The target is a VRR-NUC domain-containing protein.

Target sequence: MNEKMVMSEHEIQKQIMRALSLNRCTVYRANVGKIFTQDGRMFDTGLPVGFPDLVGYRWSDNKIFFVEVKTKTGQLSPKQIIFHQHLMETNTIHGVARSTNDALKIVKGGLVGYGYPV

Starting minibinder sequence: MKVDLDEVFKKFLKLFGDDDASDKDYEKFEKQLKEYLKTDNESTRKVIKALYKVFKYLKKIKKQ

Co-folded model of the target and the binder:
């Protein structure tokens, strides 16, 4: 992934995390990529393909949520769709966010499956 | 019992990101989640319970 593509989606992700944190949520980034330790070991933190980018919970009712971050034209992979289907079965708050407004709508509105194909 | 949710989520994400994680690693973390369900803090217990459901699902699909 070139830096231009990473910065665009990465910037959207940063904005979403900031917005959620300011709106009574705790949020974690799930896919941090590769990390090098001080002793030079590489640690691959890549979660299973299809796992959403962000996971957290709302302070108001402690419900867990998942947010997949995409650019305006970003497409969902088959594995992302399969993970979403599991979240549908458990009625878990989740959706695809292409902006901070999307993320706030999903999380604050308690939406299930927002932005995923039927 | 005092539960550090930040450390719990970090361990969770590290475990599933590690292709070399053993069945014993998964069993150890599952035991920890079950112990954390004994916490007096209702808010913390709710988060742990929800995370545990996702854990069981992910554990199941990684076996396949």
């Amino acid at each position: 992934m070139n830096e231009k593509m990473v910065m665009s989606e990465h910037e959207i992700q940063k904005q979403i995390m900031r917005a959620l944190s300011l709106n009574r949520c705790t949020v974690y980034r799930a896919n941090v990529g590769k990390i090098f330790t001080q002793d030079g070991r590489m640690f691959d933190t890549g979660l299973p393909v299809g796992f959403p980018d962000l996971v957290g919970y709302r302070w108001s009712d402690n419900k867990i949520f998942f947010v997949e971050v995409k650019t305006k034209t970003g497409q969902l992979s088959p594995k992302q769709i399969i993970f979403h289907q599991h979240l549908m079965e458990t009625n878990t708050i989740h959706g695809v966010a292409r902006s901070t407004n999307d993320a706030l709508k999903i999380v604050k509105g308690g939406l299930v499956g927002y932005g995923y194909p039927v | 019992m005092k539960v550090d949710l930040d450390e719990v989520f970090k361990k969770f994400l590290k475990l599933f990101g590690d292709d070399d994680a053993s069945d014993k690693d998964y069993e150890k973390f599952e035991k920890q989640l079950k112990e954390y369900l004994k916490t007096d803090n209702e808010s913390t217990r709710k988060v742990i319970k929800a995370l545990y459901k996702v854990f069981k699902y992910l554990k199941k699909i990684k076996k396949q």

Nothing here has been assayed; all structures and effects on binding are computed predictions.

## Mutant 1: D6→W/F9→L/F16→G

In the binder's first helix, D6 touches target Y28, F9 lies against Y28, V55 and Y57, and F16 meets L47. With D6→W/F9→L/F16→G, predicted binding weakens relative to the starting design, which remains the running best. No reliable complex emerges. Losing two aromatic rings may cost packing, and glycine tends to destabilize helices, but the three effects cannot be separated.

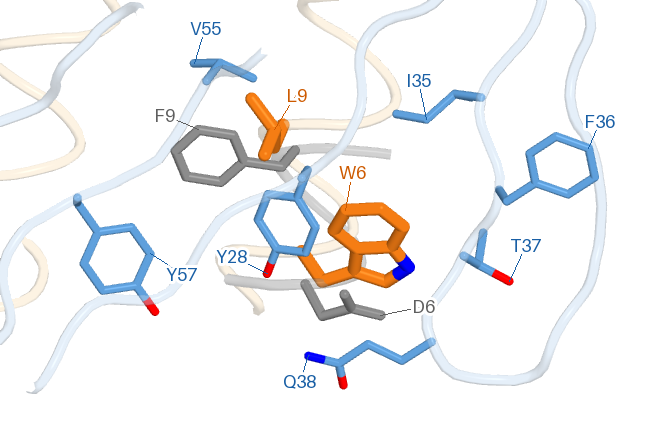
F9→L and D6→W near target Y28, V55 and Y57, with old side chains gray, new ones orange and target residues blue. In every panel, a dashed line is a polar contact in that particular model; the text goes by what most predictions agree on, which may be fewer bonds.

## Mutant 2: D6→R/L13→F

Binder D6 contacts target Y28, while L13, two turns along, rests on target A30 and L47. With the running best as the baseline, D6→R/L13→F lowers predicted affinity. The binder's placement becomes uncertain; either larger side chain might crowd this face of the helix.

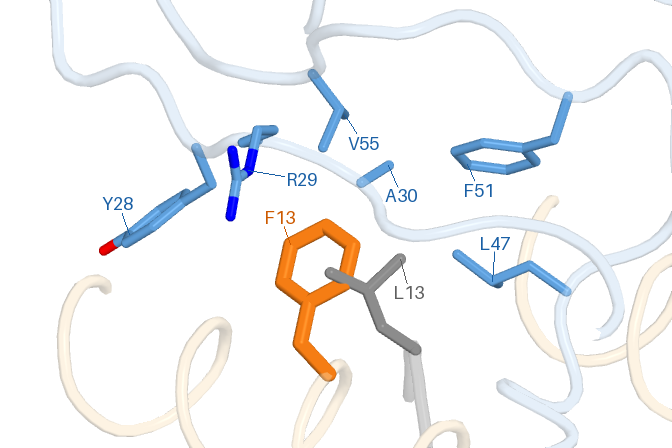
L13→F near target A30, L47 and F51.

## Mutant 3: Y57→F

The binder's Y57, in helix 3, lies against target F83 and H86. Y57→F is predicted to render the binder far more potent, and this mutant becomes the running best. The binder shifts: F57 touches target H86 and T90, I61 reaches H86, and loop residue D19 hydrogen-bonds to the target's L47 backbone. Only a hydroxyl is removed, suggesting that this target helix prefers a wholly nonpolar ring.

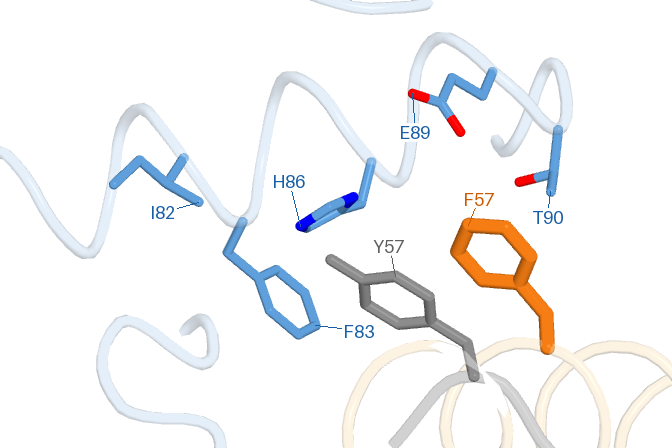
Y57→F near target F83, H86 and T90.

## Mutant 4: D6→S/K46→E

Binder D6 now hydrogen-bonds to target Y28, and K46 in helix 3 touches target N62. The computed verdict on D6→S/K46→E is strongly destabilizing for binding. S6 only grazes Y28, E46 finds no lasting partner, and binder D19 loses contacts with target G46 and L47. Serine may be too short for the hydrogen bond, though the charge reversal could also matter.

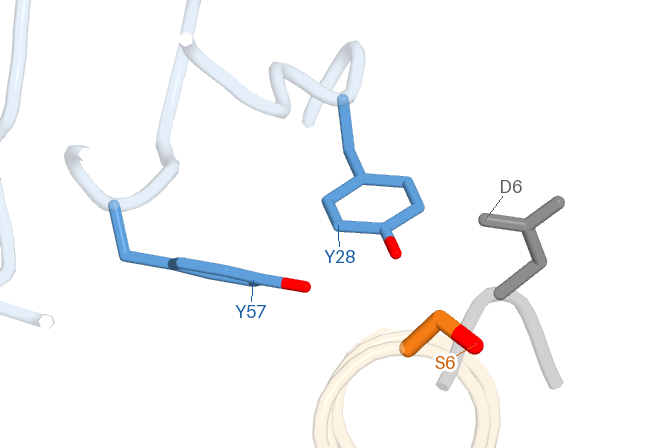
D6→S near target Y28 and Y57.

## Mutant 5: D19→N

The binder's D19 hydrogen-bonds to the backbone of target G46 and L47. Of the running best and the D19→N mutant, the better predicted binder is the running best. N19 instead touches target T45, and the binder moves. In this arrangement, a carboxylate probably accepts backbone hydrogen bonds better than a neutral amide does.

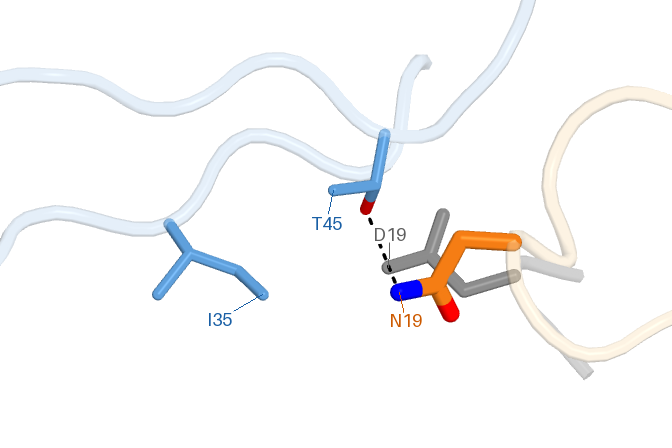
D19→N near target I35 and T45, with the old binder overlaid on the new pose.

## Mutant 6: L51→Q/V54→L

In binder helix 3, L51 brushes target I64 and V54 sits on target F66. With L51→Q/V54→L, predicted binding is greatly weakened relative to the running best, and no dependable bound structure results. Glutamine may suit these nonpolar strand residues poorly, or leucine may be too large for position 54.

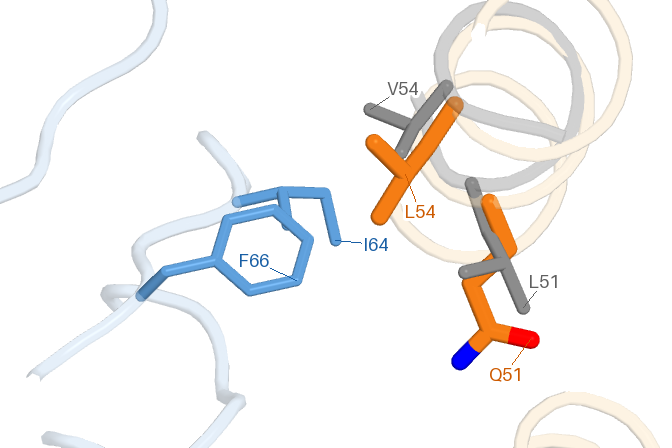
V54→L and L51→Q, overlaid on the earlier pose, near target I64 and F66.

## Mutant 7: D6→A/K10→Q/V47→Q

Binder D6 bonds to target Y28, K10 has no consistent partner, and V47 touches target Y57 and N62. Against the running best, D6→A/K10→Q/V47→Q sharply lowers modelled affinity. Alanine cannot keep the hydrogen bond to Y28, which is one possible cause, but the complex is too uncertain to tell.

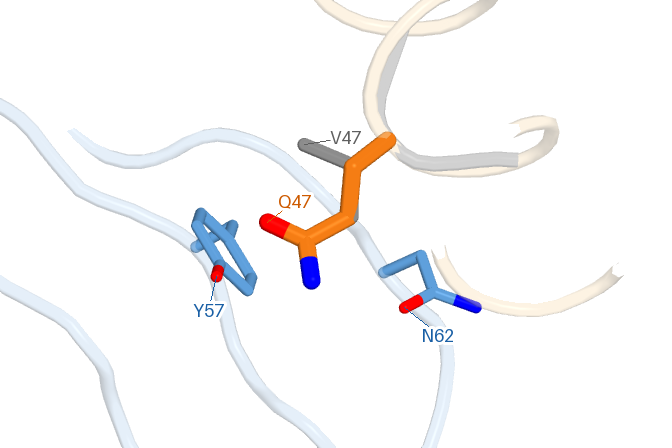
V47→Q, overlaid on the earlier pose, near target Y57 and N62.

## Mutant 8: D25→E/A50→K/V54→T

Binder D25, in helix 2, makes no stable target contact, whereas A50 and V54 meet target I64 and F66, respectively. D25→E/A50→K/V54→T is expected to render the binder much less potent than the running best. It cannot be placed with confidence, so contacts do not explain the loss.

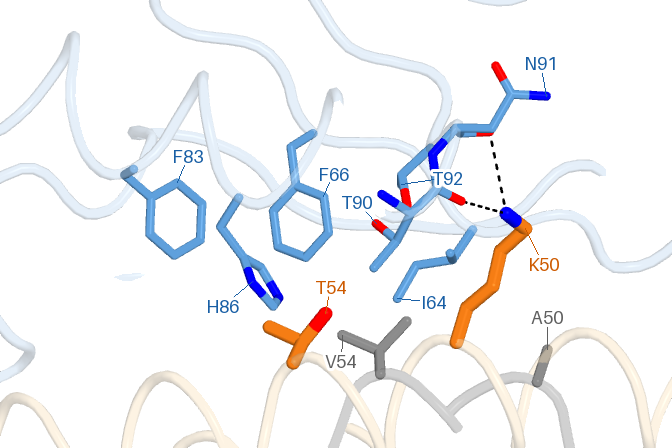
V54→T and A50→K near target I64, F66, H86 and T90.

## Mutant 9: F9→H/V54→L/K62→L

Binder F9 nestles among target Y28, V55, Y57 and I64, V54 touches F66, and K62 lacks a regular partner. The predicted verdict on F9→H/V54→L/K62→L is strongly destabilizing for binding, with no clear docking position. Polar histidine may replace F9 poorly, and V54→L, shared with mutant 6, is also suspect.

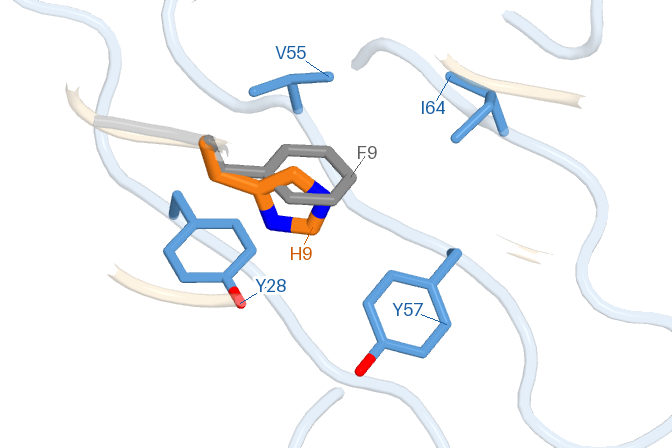
F9→H, overlaid on the earlier pose, near target Y28, V55, Y57 and I64.

## Mutant 10: V47→I/A50→K/V54→T

Along binder helix 3, V47 contacts target Y57 and N62, A50 contacts I64, and V54 contacts F66. Between the running best and V47→I/A50→K/V54→T, the better predicted binder is the mutant, and all three mutations carry forward.

The binder repositions, and D19 gives up its bond to target L47. I47 adds contact with target I64, K50 lies along I64 and hydrogen-bonds to T92 and the T90 backbone, and T54 touches F83 while bonding to H86. The lysine and threonine seem to suit a border between nonpolar and polar surface. Yet both also appear in mutant 8, so their value evidently depends on context, perhaps on the extra packing from I47.

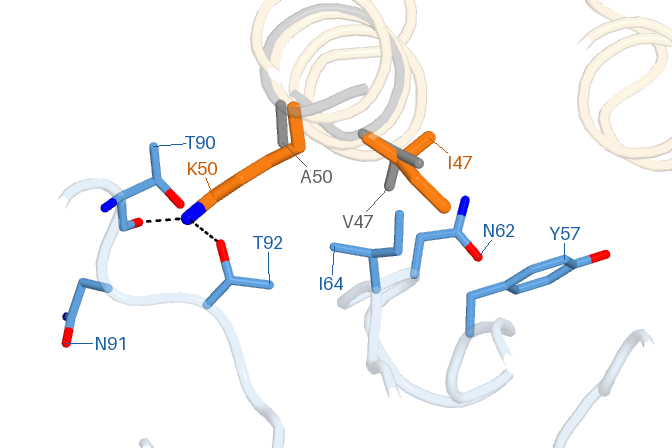
A50→K and V47→I near target Y57, I64, T90 and T92, with the old binder overlaid on the new pose.

## Mutant 11: F12→E/S43→T/I61→Y

Binder F12, S43 and I61 touch target F51, N62 and V49, respectively. With F12→E/S43→T/I61→Y, computed binding falls far below that of the running best, and no trustworthy complex is found. A charge beside nonpolar F51 is a plausible cause, although the other two mutations may contribute.

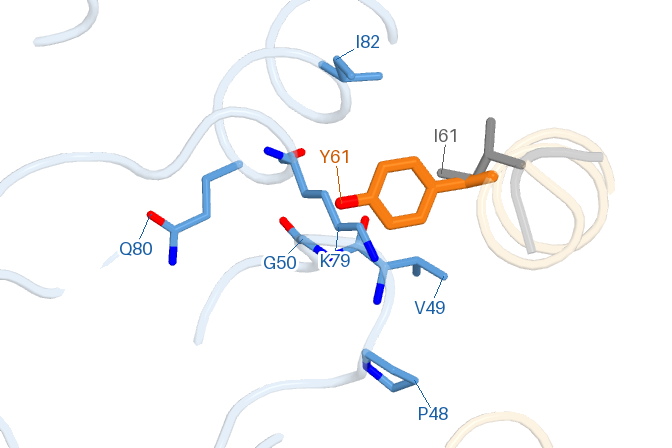
I61→Y, overlaid on the earlier pose, near target P48, V49 and I82.

## Mutant 12: G17→R/K28→A

Binder G17, at the end of helix 1, scarcely reaches target L47, and K28 in helix 2 has no persistent target contact. Taking the running best as the baseline, G17→R/K28→A greatly raises predicted affinity, and both mutations are kept. R17 hydrogen-bonds to the backbone of target R29 and A30 and leans on V32, which binder F16 now touches too. Arginine's reach and multiple hydrogen-bond donors probably explain the gain, since A28 stays out of the interface, but neither mutation is tested alone.

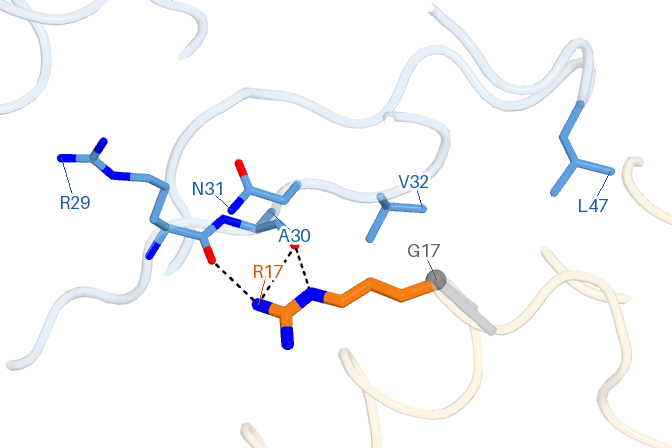
G17→R near target R29, A30 and V32.

## Mutant 13: F9→Q/F12→M/L58→I

Binder F9 contacts target Y28, V55, G56, Y57 and I64. F12 meets target F51, and L58 spans V49, F51 and F83. F9→Q/F12→M/L58→I is predicted to leave the binder far less potent. The bound arrangement is unresolved, but removing two rings and reshaping the leucine likely disrupts the hydrophobic center of the interface.

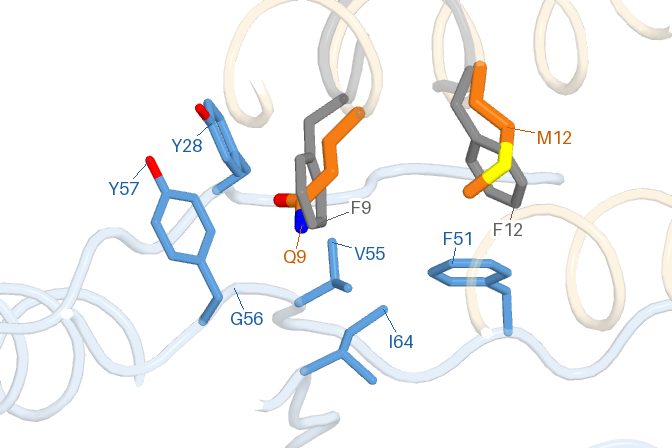
F9→Q and F12→M, overlaid on the earlier pose, near target Y28, F51, V55 and Y57.

## Mutant 14: F16→L

Binder F16, in helix 1, rests against target V32. The computed verdict on F16→L is roughly neutral for binding, so the running best retains phenylalanine. L16 touches target V32, L47 and F51, suggesting that an aliphatic side chain serves about as well as a ring here.

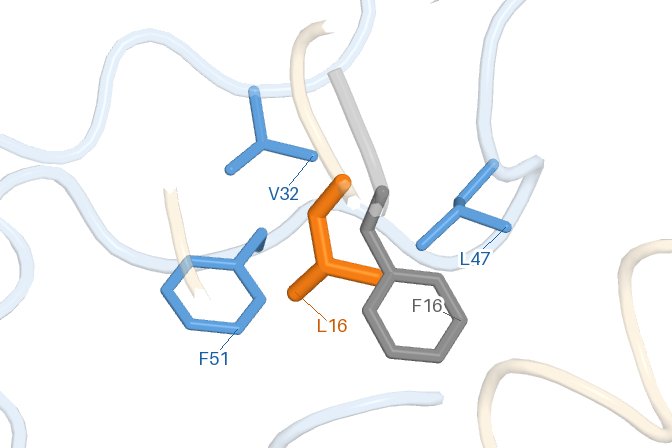
F16→L near target V32, L47 and F51.

## Mutant 15: I47→Q/I61→L

Binder I47 lies on target Y57 and I64, and I61 on target V49. Of the running best and I47→Q/I61→L, neither is clearly the better predicted binder, so the running best stands. Q47 touches target K63 and hydrogen-bonds to the I64 backbone, while L61 just skims P48. The new bond may offset lost nonpolar packing.

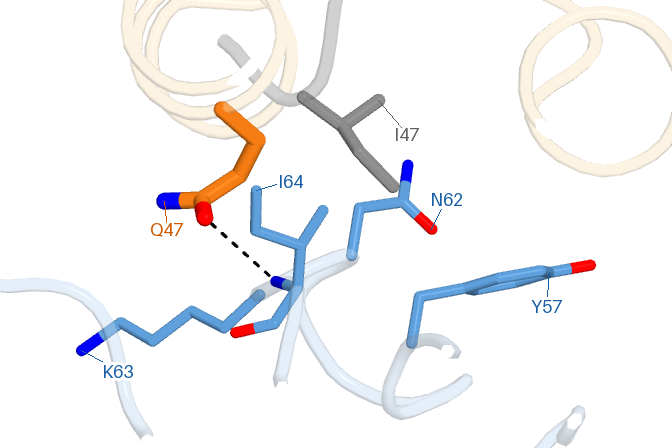
I47→Q near target Y57, K63 and I64.

## Mutant 16: F57→Q

Binder F57 now covers target I82, F83 and H86. With F57→Q, predicted binding is much weaker than for the running best. The binder shifts, and Q57 hydrogen-bonds to target H86 and E89 but leaves I82 and F83. Those bonds apparently cannot repay the loss of the ring's hydrophobic packing.

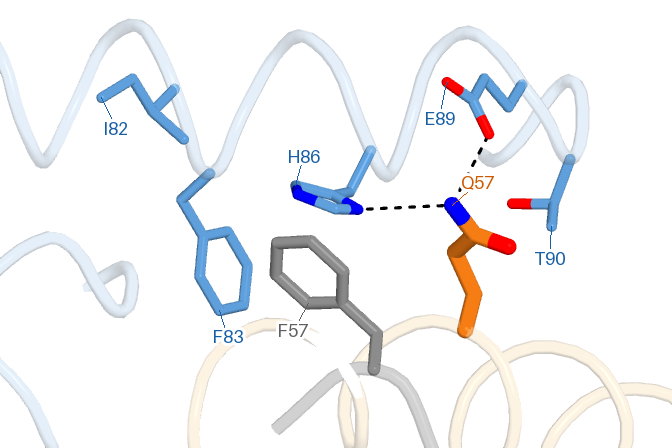
F57→Q near target I82, F83, H86 and E89.

## Mutant 17: R17→A/F57→Y/I61→L

Binder R17 bonds to the backbone of target R29 and A30, F57 contacts I82, F83 and H86, and I61 touches V49. Relative to the running best, R17→A/F57→Y/I61→L steeply lowers expected affinity and yields no convincing complex. Removing arginine's bonds and restoring the hydroxyl at position 57 probably both hurt, consistent with mutants 12 and 3, though their shares are unknown.

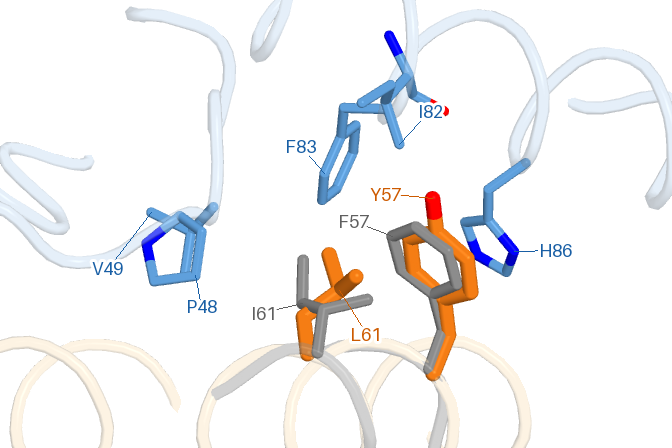
F57→Y and I61→L, overlaid on the earlier pose, near target V49, I82, F83 and H86.

## What the target wants

The best design overall is mutant 12, which carries G17→R/K28→A/V47→I/A50→K/V54→T/Y57→F and is predicted to bind far better than the start.

Final sequence: MKVDLDEVFKKFLKLFRDDDASDKDYEAFEKQLKEYLKTDNESTRKIIKKLYKTFKFLKKIKKQ

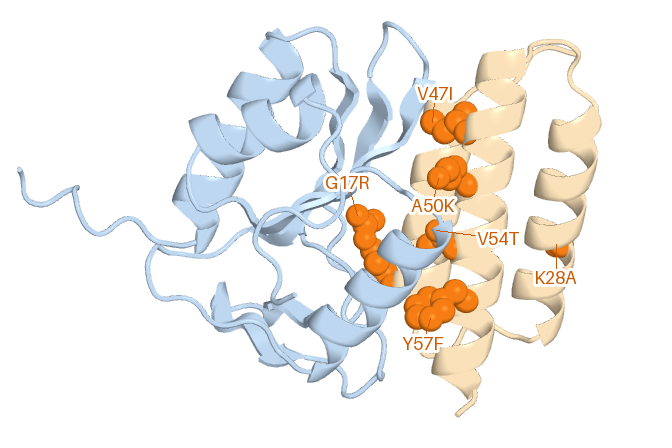
The final complex, with the target pale blue, the binder pale orange and side chains that differ from the start as orange spheres.

The predictions favor a hydrophobic face built from binder helices 1 and 3. F9 and L13 cover the target strands around Y28 and V55, F12 and L58 meet target F51, and F57 lies against target I82, F83 and H86. The evidence is clearest at binder position 57, where phenylalanine outperforms both tyrosine and glutamine in single mutations.

Around that face, they favor side chains that both pack and hydrogen-bond: D6 with target Y28, R17 with the target backbone at R29 and A30, and, when accompanied by I47, K50 with target T90 to T92 and T54 with target H86. Binder position 16 tolerates leucine, and I47→Q/I61→L is tolerated as a pair.

The predictions argue against a polar group at binder position 57. They also caution against polar replacements for F9 or F12, leucine at 54, and removal of D6 or R17, although those warnings rest on mutants with several changes.